The starting design is a 120-residue nanobody modelled against a putative zinc ribbon domain-containing protein from Bacteroidota.

Target: MKPSINICQSCGMPMHHLIDFGTNKDSTVNTDYCRFCFVKGKFVDHGITLDQKIEQNIAFEEKRGMRREDATILAHSTLPNLRRWKGLKPVE

Starting design: EVQLVESGGGLVQPGGSLTLSCAASGFTVPIFFMAWYRQAPGKKRELVAGVNNTGYPFYMDSVKGRFTISRDNAKNSVYLQMNSLRAEDTAVYYCAAIIITKRTIAGFYWGQGTLVTVSS

Predicted complex (target, then binder):
């Protein structure tokens, strides 16, 4: 019915399997955020800015073999639209 | 048919200002990222500024504070306001439209370019 792929609304990670999903405060599965971003109802990286998250995402994709220019375009295109970040302004 | 048409280039003195415009037509899918690139003689084309479909901007370091990118989704247009221009900003400026699907770049389209010359 729905597509089988959820996208983490914090980091953009595809969540294919149950173990990819984060957890709510009551330990139930959270379907918006992945296990690396959201644990027991809290963001692991609380306090981080969107610009810092974008740079972390670029570095991660580059380490995995993506060209830095491509990673830059993708991170700046996609991360600001995710539920965690939408409506935020860039840090000047 | 896909088209990107730039305008607004010209000759300007150091410290001056120009506004570049680009209108995109013929796209049948949303353009997730619109950008301005530039290419100076003998150099590689480089990304200057970009803006995603919700208006979140990106700037290369050398233009931050001097250039402002914006887009008008209703007109499928992108603009680059260039202030405090310097000789090193002299280049052909190209508009780009980037299609993103499944977290990958699925299309990359260029305009014809518009020349910006910053000279006394």
């Amino acid at each position: 019915m729905k597509p089988s792929i959820n996208i983490c609304q914090s980091c953009g990670m595809p969540m294919h399997h149950l173990i990819d999903f984060g957890t709510n405060k009551d330990s139930t599965v959270n379907t918006d955020y992945c296990r690396f971003c959201f644990v027991k109802g809290k963001f692991v990286d609380h306090g981080i800015t969107l610009d810092q998250k974008i740079e972390q995402n670029i570095a991660f994709e580059e380490k995995r073999g993506m060209r830095r220019e491509d990673a830059t375009i993708l991170a700046h295109s996609t991360l600001p639209n995710l539920r965690r970040w939408k409506g935020l302004k860039p840090v000047e | 048919e896909v088209q990107l048409v730039e305008s607004g280039g010209g000759l300007v003195q150091p410290g001056g200002s120009l506004t570049l415009s680009c209108a995109a037509s013929g796209f049948t899918v949303p353009i997730f990222f619109m950008a301005w690139y530039r290419q100076a003689p003998g150099k590689k084309r480089e990304l200057v500024a970009g803006v995603n479909n919700t208006g979140y901007p990106f700037y290369m370091d050398s233009v931050k504070g001097r250039f402002t990118i914006s887009r008008d989704n209703a007109k499928n247009s992108v603009y680059l306001q260039m202030n405090s221009l310097r000789a090193e900003d002299t280049a052909v400026y190209y508009c780009a439209a980037i299609i993103i699907t499944k977290r990958t770049i699925a299309g990359f389209y260029w305009g014809q370019g518009t020349l910006v010359t910053v000279s006394s």

Nothing here is measured; all structures and outcomes are predicted. Numbering runs sequentially along each chain, not by an antibody scheme, and residues are the binder's unless marked as the target's.

The nanobody sits mainly on helices. In CDR1, F33 lies against target I73, H76 and S77. In CDR2, N52, N53 and T54 hydrogen-bond to target N81, while Y56 and F58 supply aromatic contacts. In CDR3, I100 and I105 meet target L74, and R103 reaches the target's G12 loop. Each candidate is made from the incumbent, the best design so far, which only a better candidate replaces.

Problem. What is the net effect of I100N on binding?

Solution. A large predicted loss. I100 rests against target L74, whereas the candidate cannot be placed reliably. Asparagine, being both short and polar, probably covers that leucine poorly.

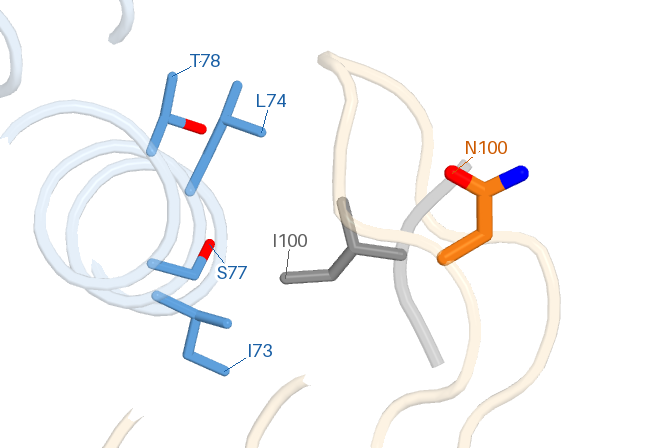
I100N beside target I73, L74, S77 and T78, with the old side chain gray, the new orange and target residues blue. Each close-up shows one of several predicted models, with close polar atoms joined by dashes; the text goes by what most predictions agree on, which may be fewer bonds.

Problem. A colleague thinks F33M with K102G weakens binding. Is that so?

Solution. No, predicted binding improves, and this becomes the incumbent. M33 keeps the ring's contacts with target I73, H76 and S77. In CDR3, K102 had no stable partner, and G102 grazes target T78. Framework L47 gains contacts with target E69 and T72, while Y37 loses its bond to target E69 and I105 leaves target L74. Flexibility may ease the fit, but neither mutation is isolated.

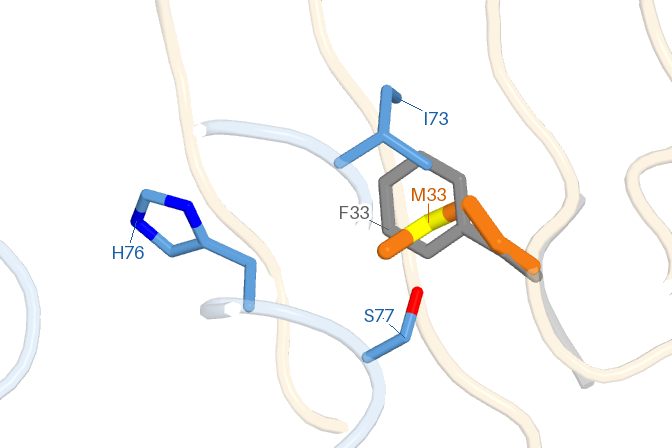
F33M beside target I73, H76 and S77.

Problem. Are N53Q, T54L, F58Q and R103L worth making together?

Solution. Probably not; binding is predicted to fall sharply. No dependable pose emerges. The original residues supplied hydrogen bonds to target N81 (N53, T54), packing against target T72 and H76 (F58), and a salt bridge to target E61 (R103). Any of these could matter.

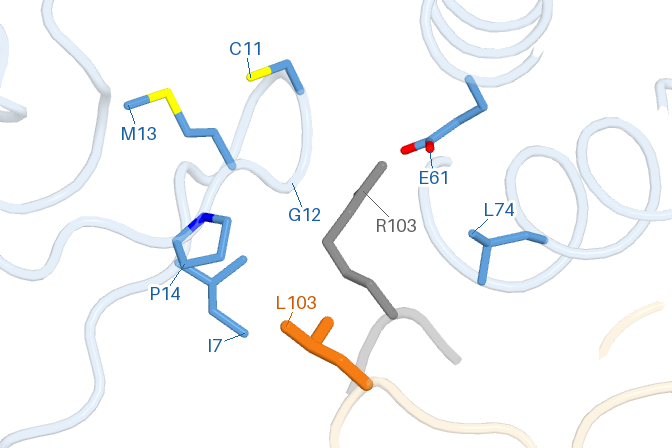
R103L overlaid on the incumbent's pose, near target G12, P14 and E61.

Problem. I need to match the incumbent at least. Does A35Y with P57L clear that bar?

Solution. No, it is predicted to fall far short. A35 in CDR1 skims target I73, and P57 in CDR2 meets target P90. Tyrosine may crowd the interface, or losing proline may loosen the loop, but the candidate's placement is too uncertain to tell.

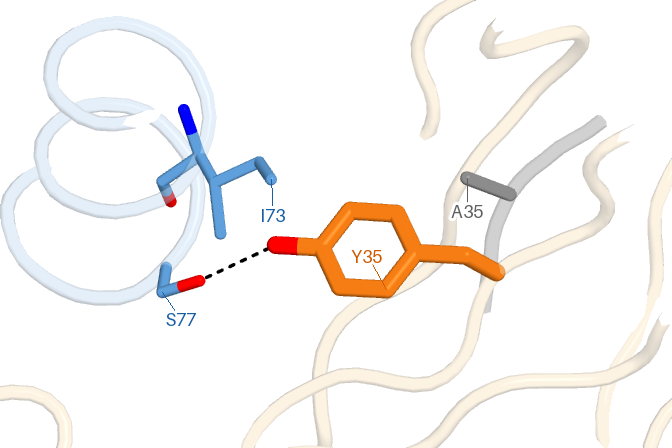
A35Y beside target I73 and S77.

Problem. Is F58Q beneficial, detrimental or neutral?

Solution. Strongly detrimental in the prediction. F58 lies against target T72 and H76, and glutamine yields no convincing pose. An amide probably cannot replace that broad nonpolar face. This mutation alone could account for the earlier loss that included it.

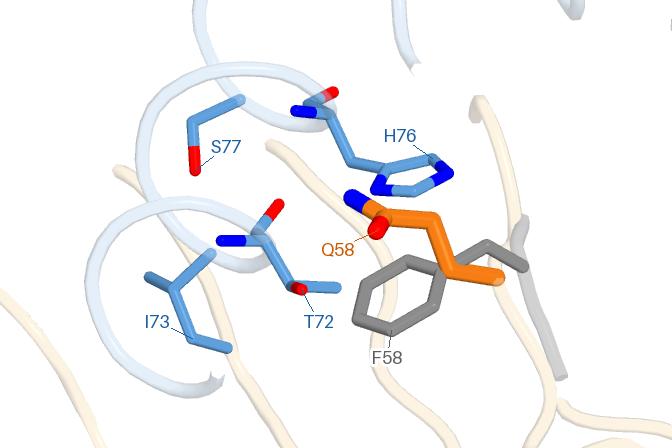
F58Q overlaid on the incumbent's pose, near target T72 and H76.

Problem. Is binding gained or reduced with Y59K, G102N, R103I and T104F?

Solution. Neither; predicted binding is about the same, so the incumbent stays. I103 trades arginine's bonds to target G12 and E61 for nonpolar contact with target I7, while retaining target P14. Position 59 stays unengaged, 102 and 104 remain marginal, and F32 settles against target T78. New packing may offset the lost polar bonds.

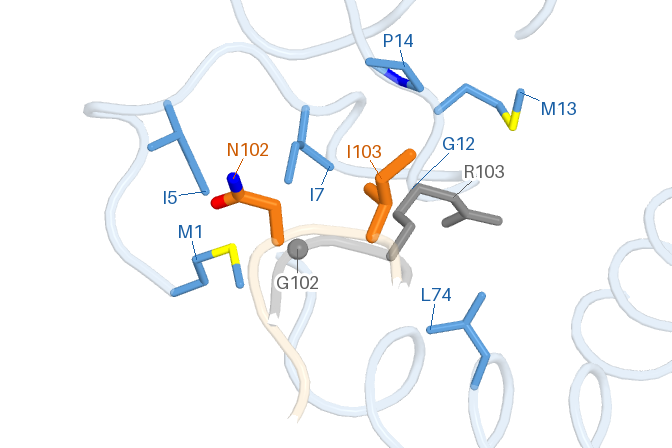
R103I and G102N near target I7, G12, P14 and L74.

Problem. What is the net effect of M33T, A35N, N53W and Y59N?

Solution. A large computed loss in binding, with no trustworthy pose. Threonine may not span M33's patch on target I73, H76 and S77, and bulky tryptophan may disrupt N53's bond to target N81. The four effects cannot be separated.

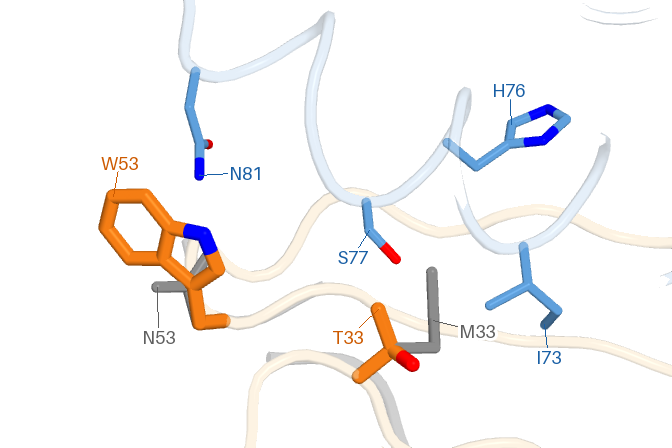
M33T and N53W overlaid on the incumbent's pose, near target I73, H76, S77 and N81.

Problem. Does F32H bind more poorly than the incumbent, as my colleague thinks?

Solution. No, it is predicted to bind more strongly and is carried forward. F32 in CDR1 brushes target S77, T78 and N81, while histidine brushes only the serine. These contacts do not explain the gain, though a smaller, more polar ring may suit this polar edge.

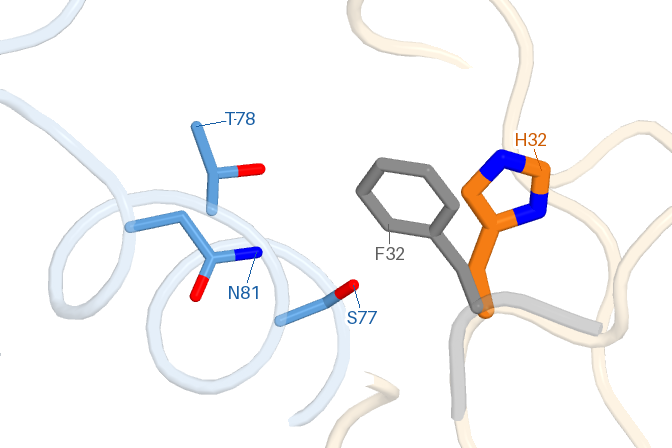
F32H beside target S77, T78 and N81.

Problem. I am considering M33I. Is it worth it?

Solution. Probably not; predicted binding falls. Isoleucine keeps target I73 and S77 but loses target H76, perhaps because it branches early and reaches less far. Added packing by Y56, F58 and I105 does not make up the difference here.

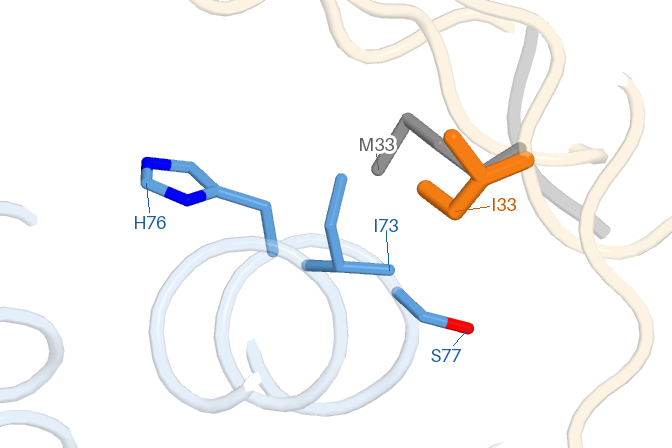
M33I beside target I73, H76 and S77.

Problem. Is H32R with F58S at least as good as the incumbent?

Solution. No, its predicted binding is far weaker, and its pose is unresolved. H32 only grazed target S77, whereas F58 covered target T72 and H76. Given F58Q, losing the ring is the likelier cause, although arginine may contribute.

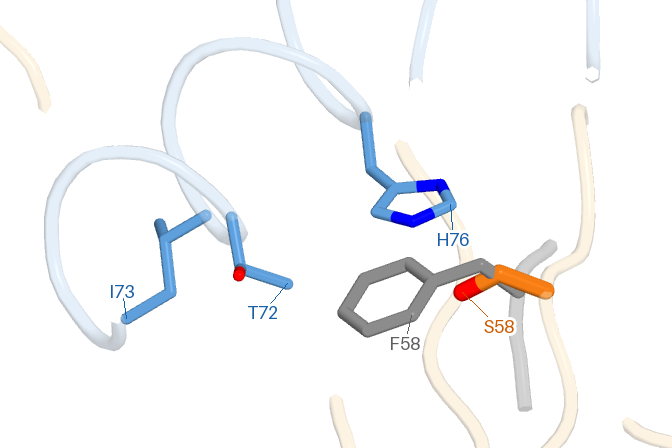
F58S beside target T72, I73 and H76.

Problem. Which label fits M33N, R103L, T104G and I105T together: beneficial, detrimental or neutral?

Solution. Detrimental, by a wide predicted margin. M33 and I105 both press against target I73, and shorter polar replacements may leave it poorly covered. Leucine also cannot form R103's salt bridge, and glycine may loosen CDR3. Without a reliable pose, these remain inferences.

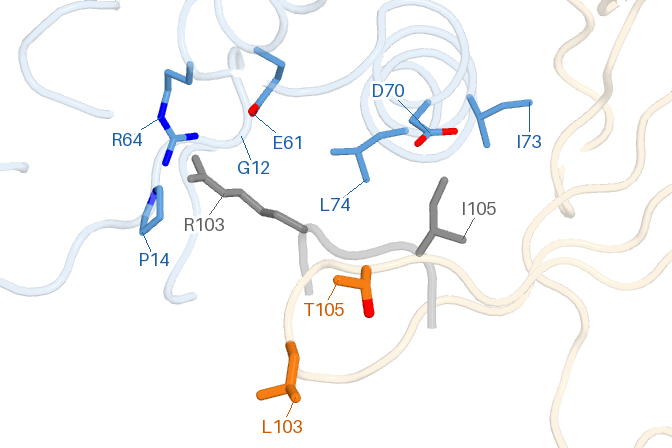
R103L and I105T overlaid on the incumbent's pose, near target P14, E61, D70 and I73.

Problem. Do T54H, F58T, G102F and R103V together raise or reduce binding?

Solution. They greatly reduce predicted binding, and no clear pose is found. Removing F58 from target T72 and H76 is again suspect. However, T54's bond to target N81 and R103's bridge to target E61 are also at stake, and F102 adds bulk.

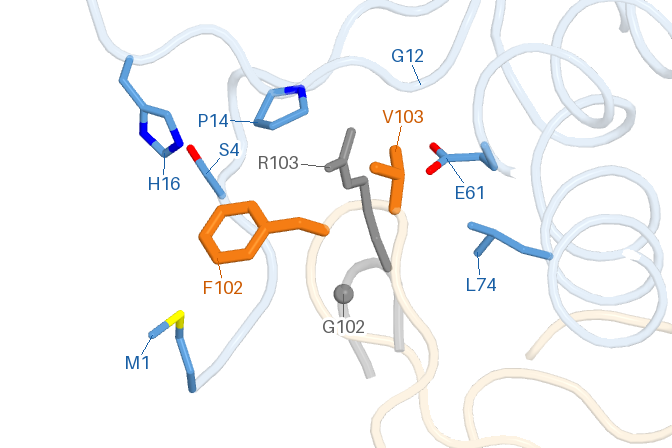
R103V and G102F near target G12, P14, E61 and L74.

Problem. What net effect do H32D, M33V, R103I and F108Q have?

Solution. Essentially none is predicted, and the incumbent stays. V33 loses target H76, and I103 keeps target P14 without the salt bridge. Position 32 remains marginal and 108 unengaged. Y56, F58 and I105 gain packing as they did with M33I, so the other mutations may be offsetting a cost at 33.

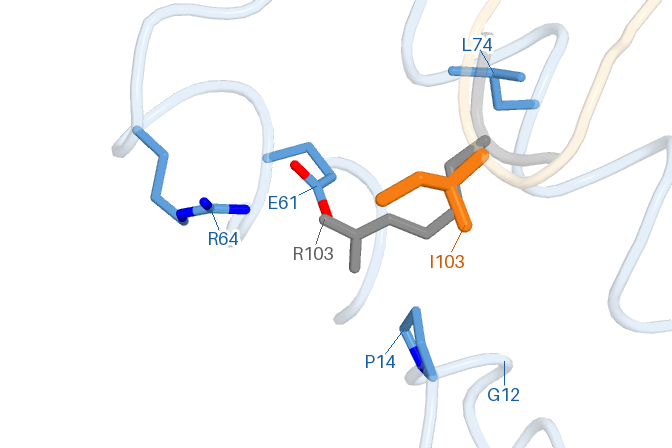
R103I near target P14, E61 and R64.

Problem. My colleague expects P57Y with I105K to weaken binding. Do you agree?

Solution. Yes, a steep drop is predicted. P57 contacted target P90, and I105 lay against target D70 and I73. The candidate has no settled pose. Charge beside the target's isoleucine could be costly, as could losing the rigid proline.

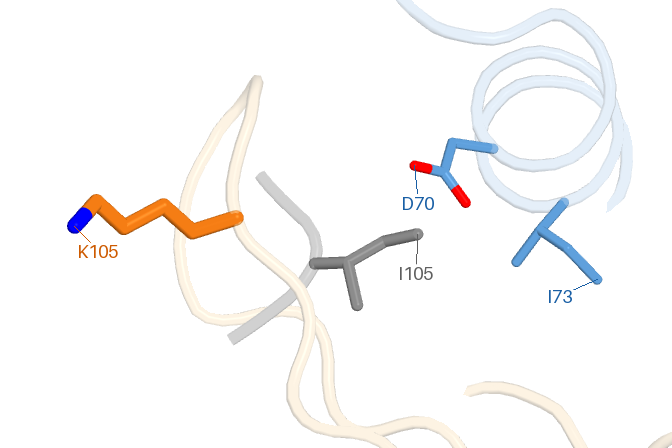
I105K overlaid on the incumbent's pose, near target D70 and I73.

Problem. Is the combination of H32Y, Y56S, I100S and R103W worthwhile?

Solution. Probably not; binding is expected to fall. S56 keeps target P80 but loses tyrosine's contacts with target L50 and P90 and its hydrogen bond to target D51. S100 merely skims target L74, Y32 has no steady partner, and P57 leaves target P90. W103 spreads over target G12, M13 and P14, and G102's backbone bonds to target T78, apparently without compensating.

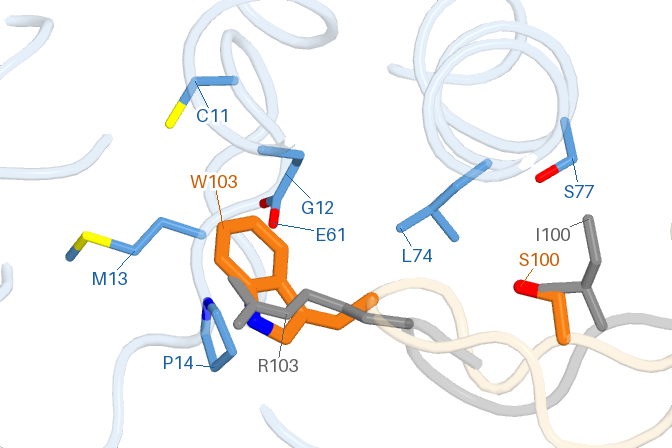
R103W and I100S near target G12, M13, P14 and L74.

Problem. Does a candidate with H32S, T54S, I100Q and F108R at least match the incumbent?

Solution. Yes, it surpasses it in predicted binding and takes its place. Q100 keeps the contact with target L74 and adds hydrogen bonds to target S77 and T78, plausibly because glutamine reaches further than asparagine. R108 in CDR3 forms salt bridges with target E69 and D70, where phenylalanine had no partner. S54 still bonds to target N81, and S32 stays peripheral. Y37 replaces L47 in bonding to target E69, and I105 regains target L74. No single mutation can take the credit.

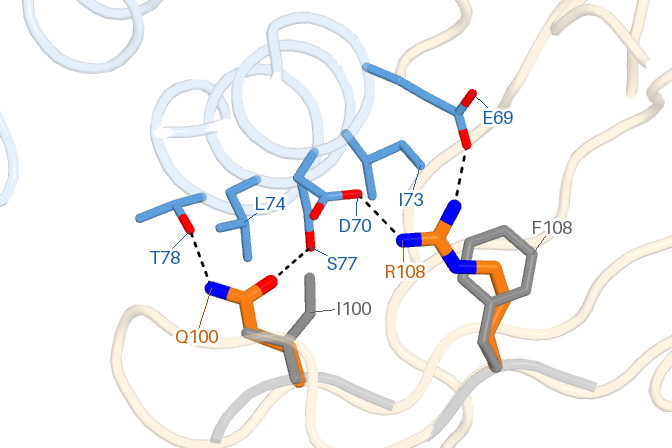
I100Q and F108R near target E69, D70, L74, S77 and T78.

Problem. Is S32N with Q100L beneficial, detrimental or neutral?

Solution. About neutral in the prediction, so the incumbent stays. N32 grazes target S77 as serine did. L100 lacks glutamine's hydrogen bonds and only brushes target L74, against which R103 now rests in place of I105. Those hydrogen bonds therefore seem dispensable.

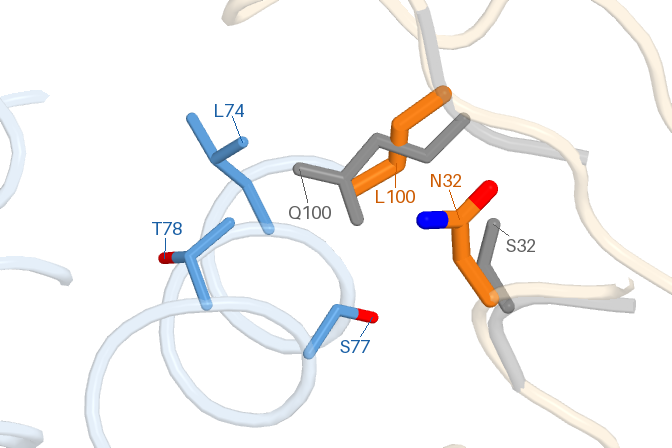
Q100L and S32N near target L74, S77 and T78.

The best design overall carries F32S, F33M, T54S, I100Q, K102G and F108R relative to the start. Its predicted binding is far better, and its interface is modelled with confidence.

Final design: EVQLVESGGGLVQPGGSLTLSCAASGFTVPISMMAWYRQAPGKKRELVAGVNNSGYPFYMDSVKGRFTISRDNAKNSVYLQMNSLRAEDTAVYYCAAIIQTGRTIAGRYWGQGTLVTVSS

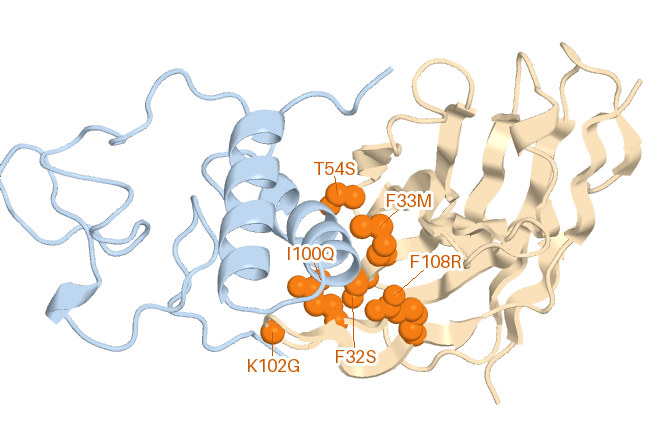
The final complex, with the target pale blue, the binder pale orange and side chains that differ from the start as orange spheres.

The predictions favor a binder that covers the target's helical face around T72, I73, L74 and H76 with substantial nonpolar side chains. F58 has the clearest support, methionine outperforms isoleucine at 33, and I98 and I105 add cover. Position 100 accepts isoleucine, leucine or glutamine. Nearby, Y56 combines packing with a bond to target D51, and P57 meets target P90.

Around that core, the favored design offers small polar residues at 52 to 54 for target N81, and arginine at 108 for target E69 and D70, though these contributions are not isolated. Position 32 appears to suit modest polar residues, and 103 tolerates arginine or isoleucine against target P14.

The predictions argue against polar replacements for F58 and short polar residues at 100. Less certainly, since these mutations came in groups, they also disfavor polar residues at 33 or 105, enlarging A35, shrinking Y56 and replacing P57.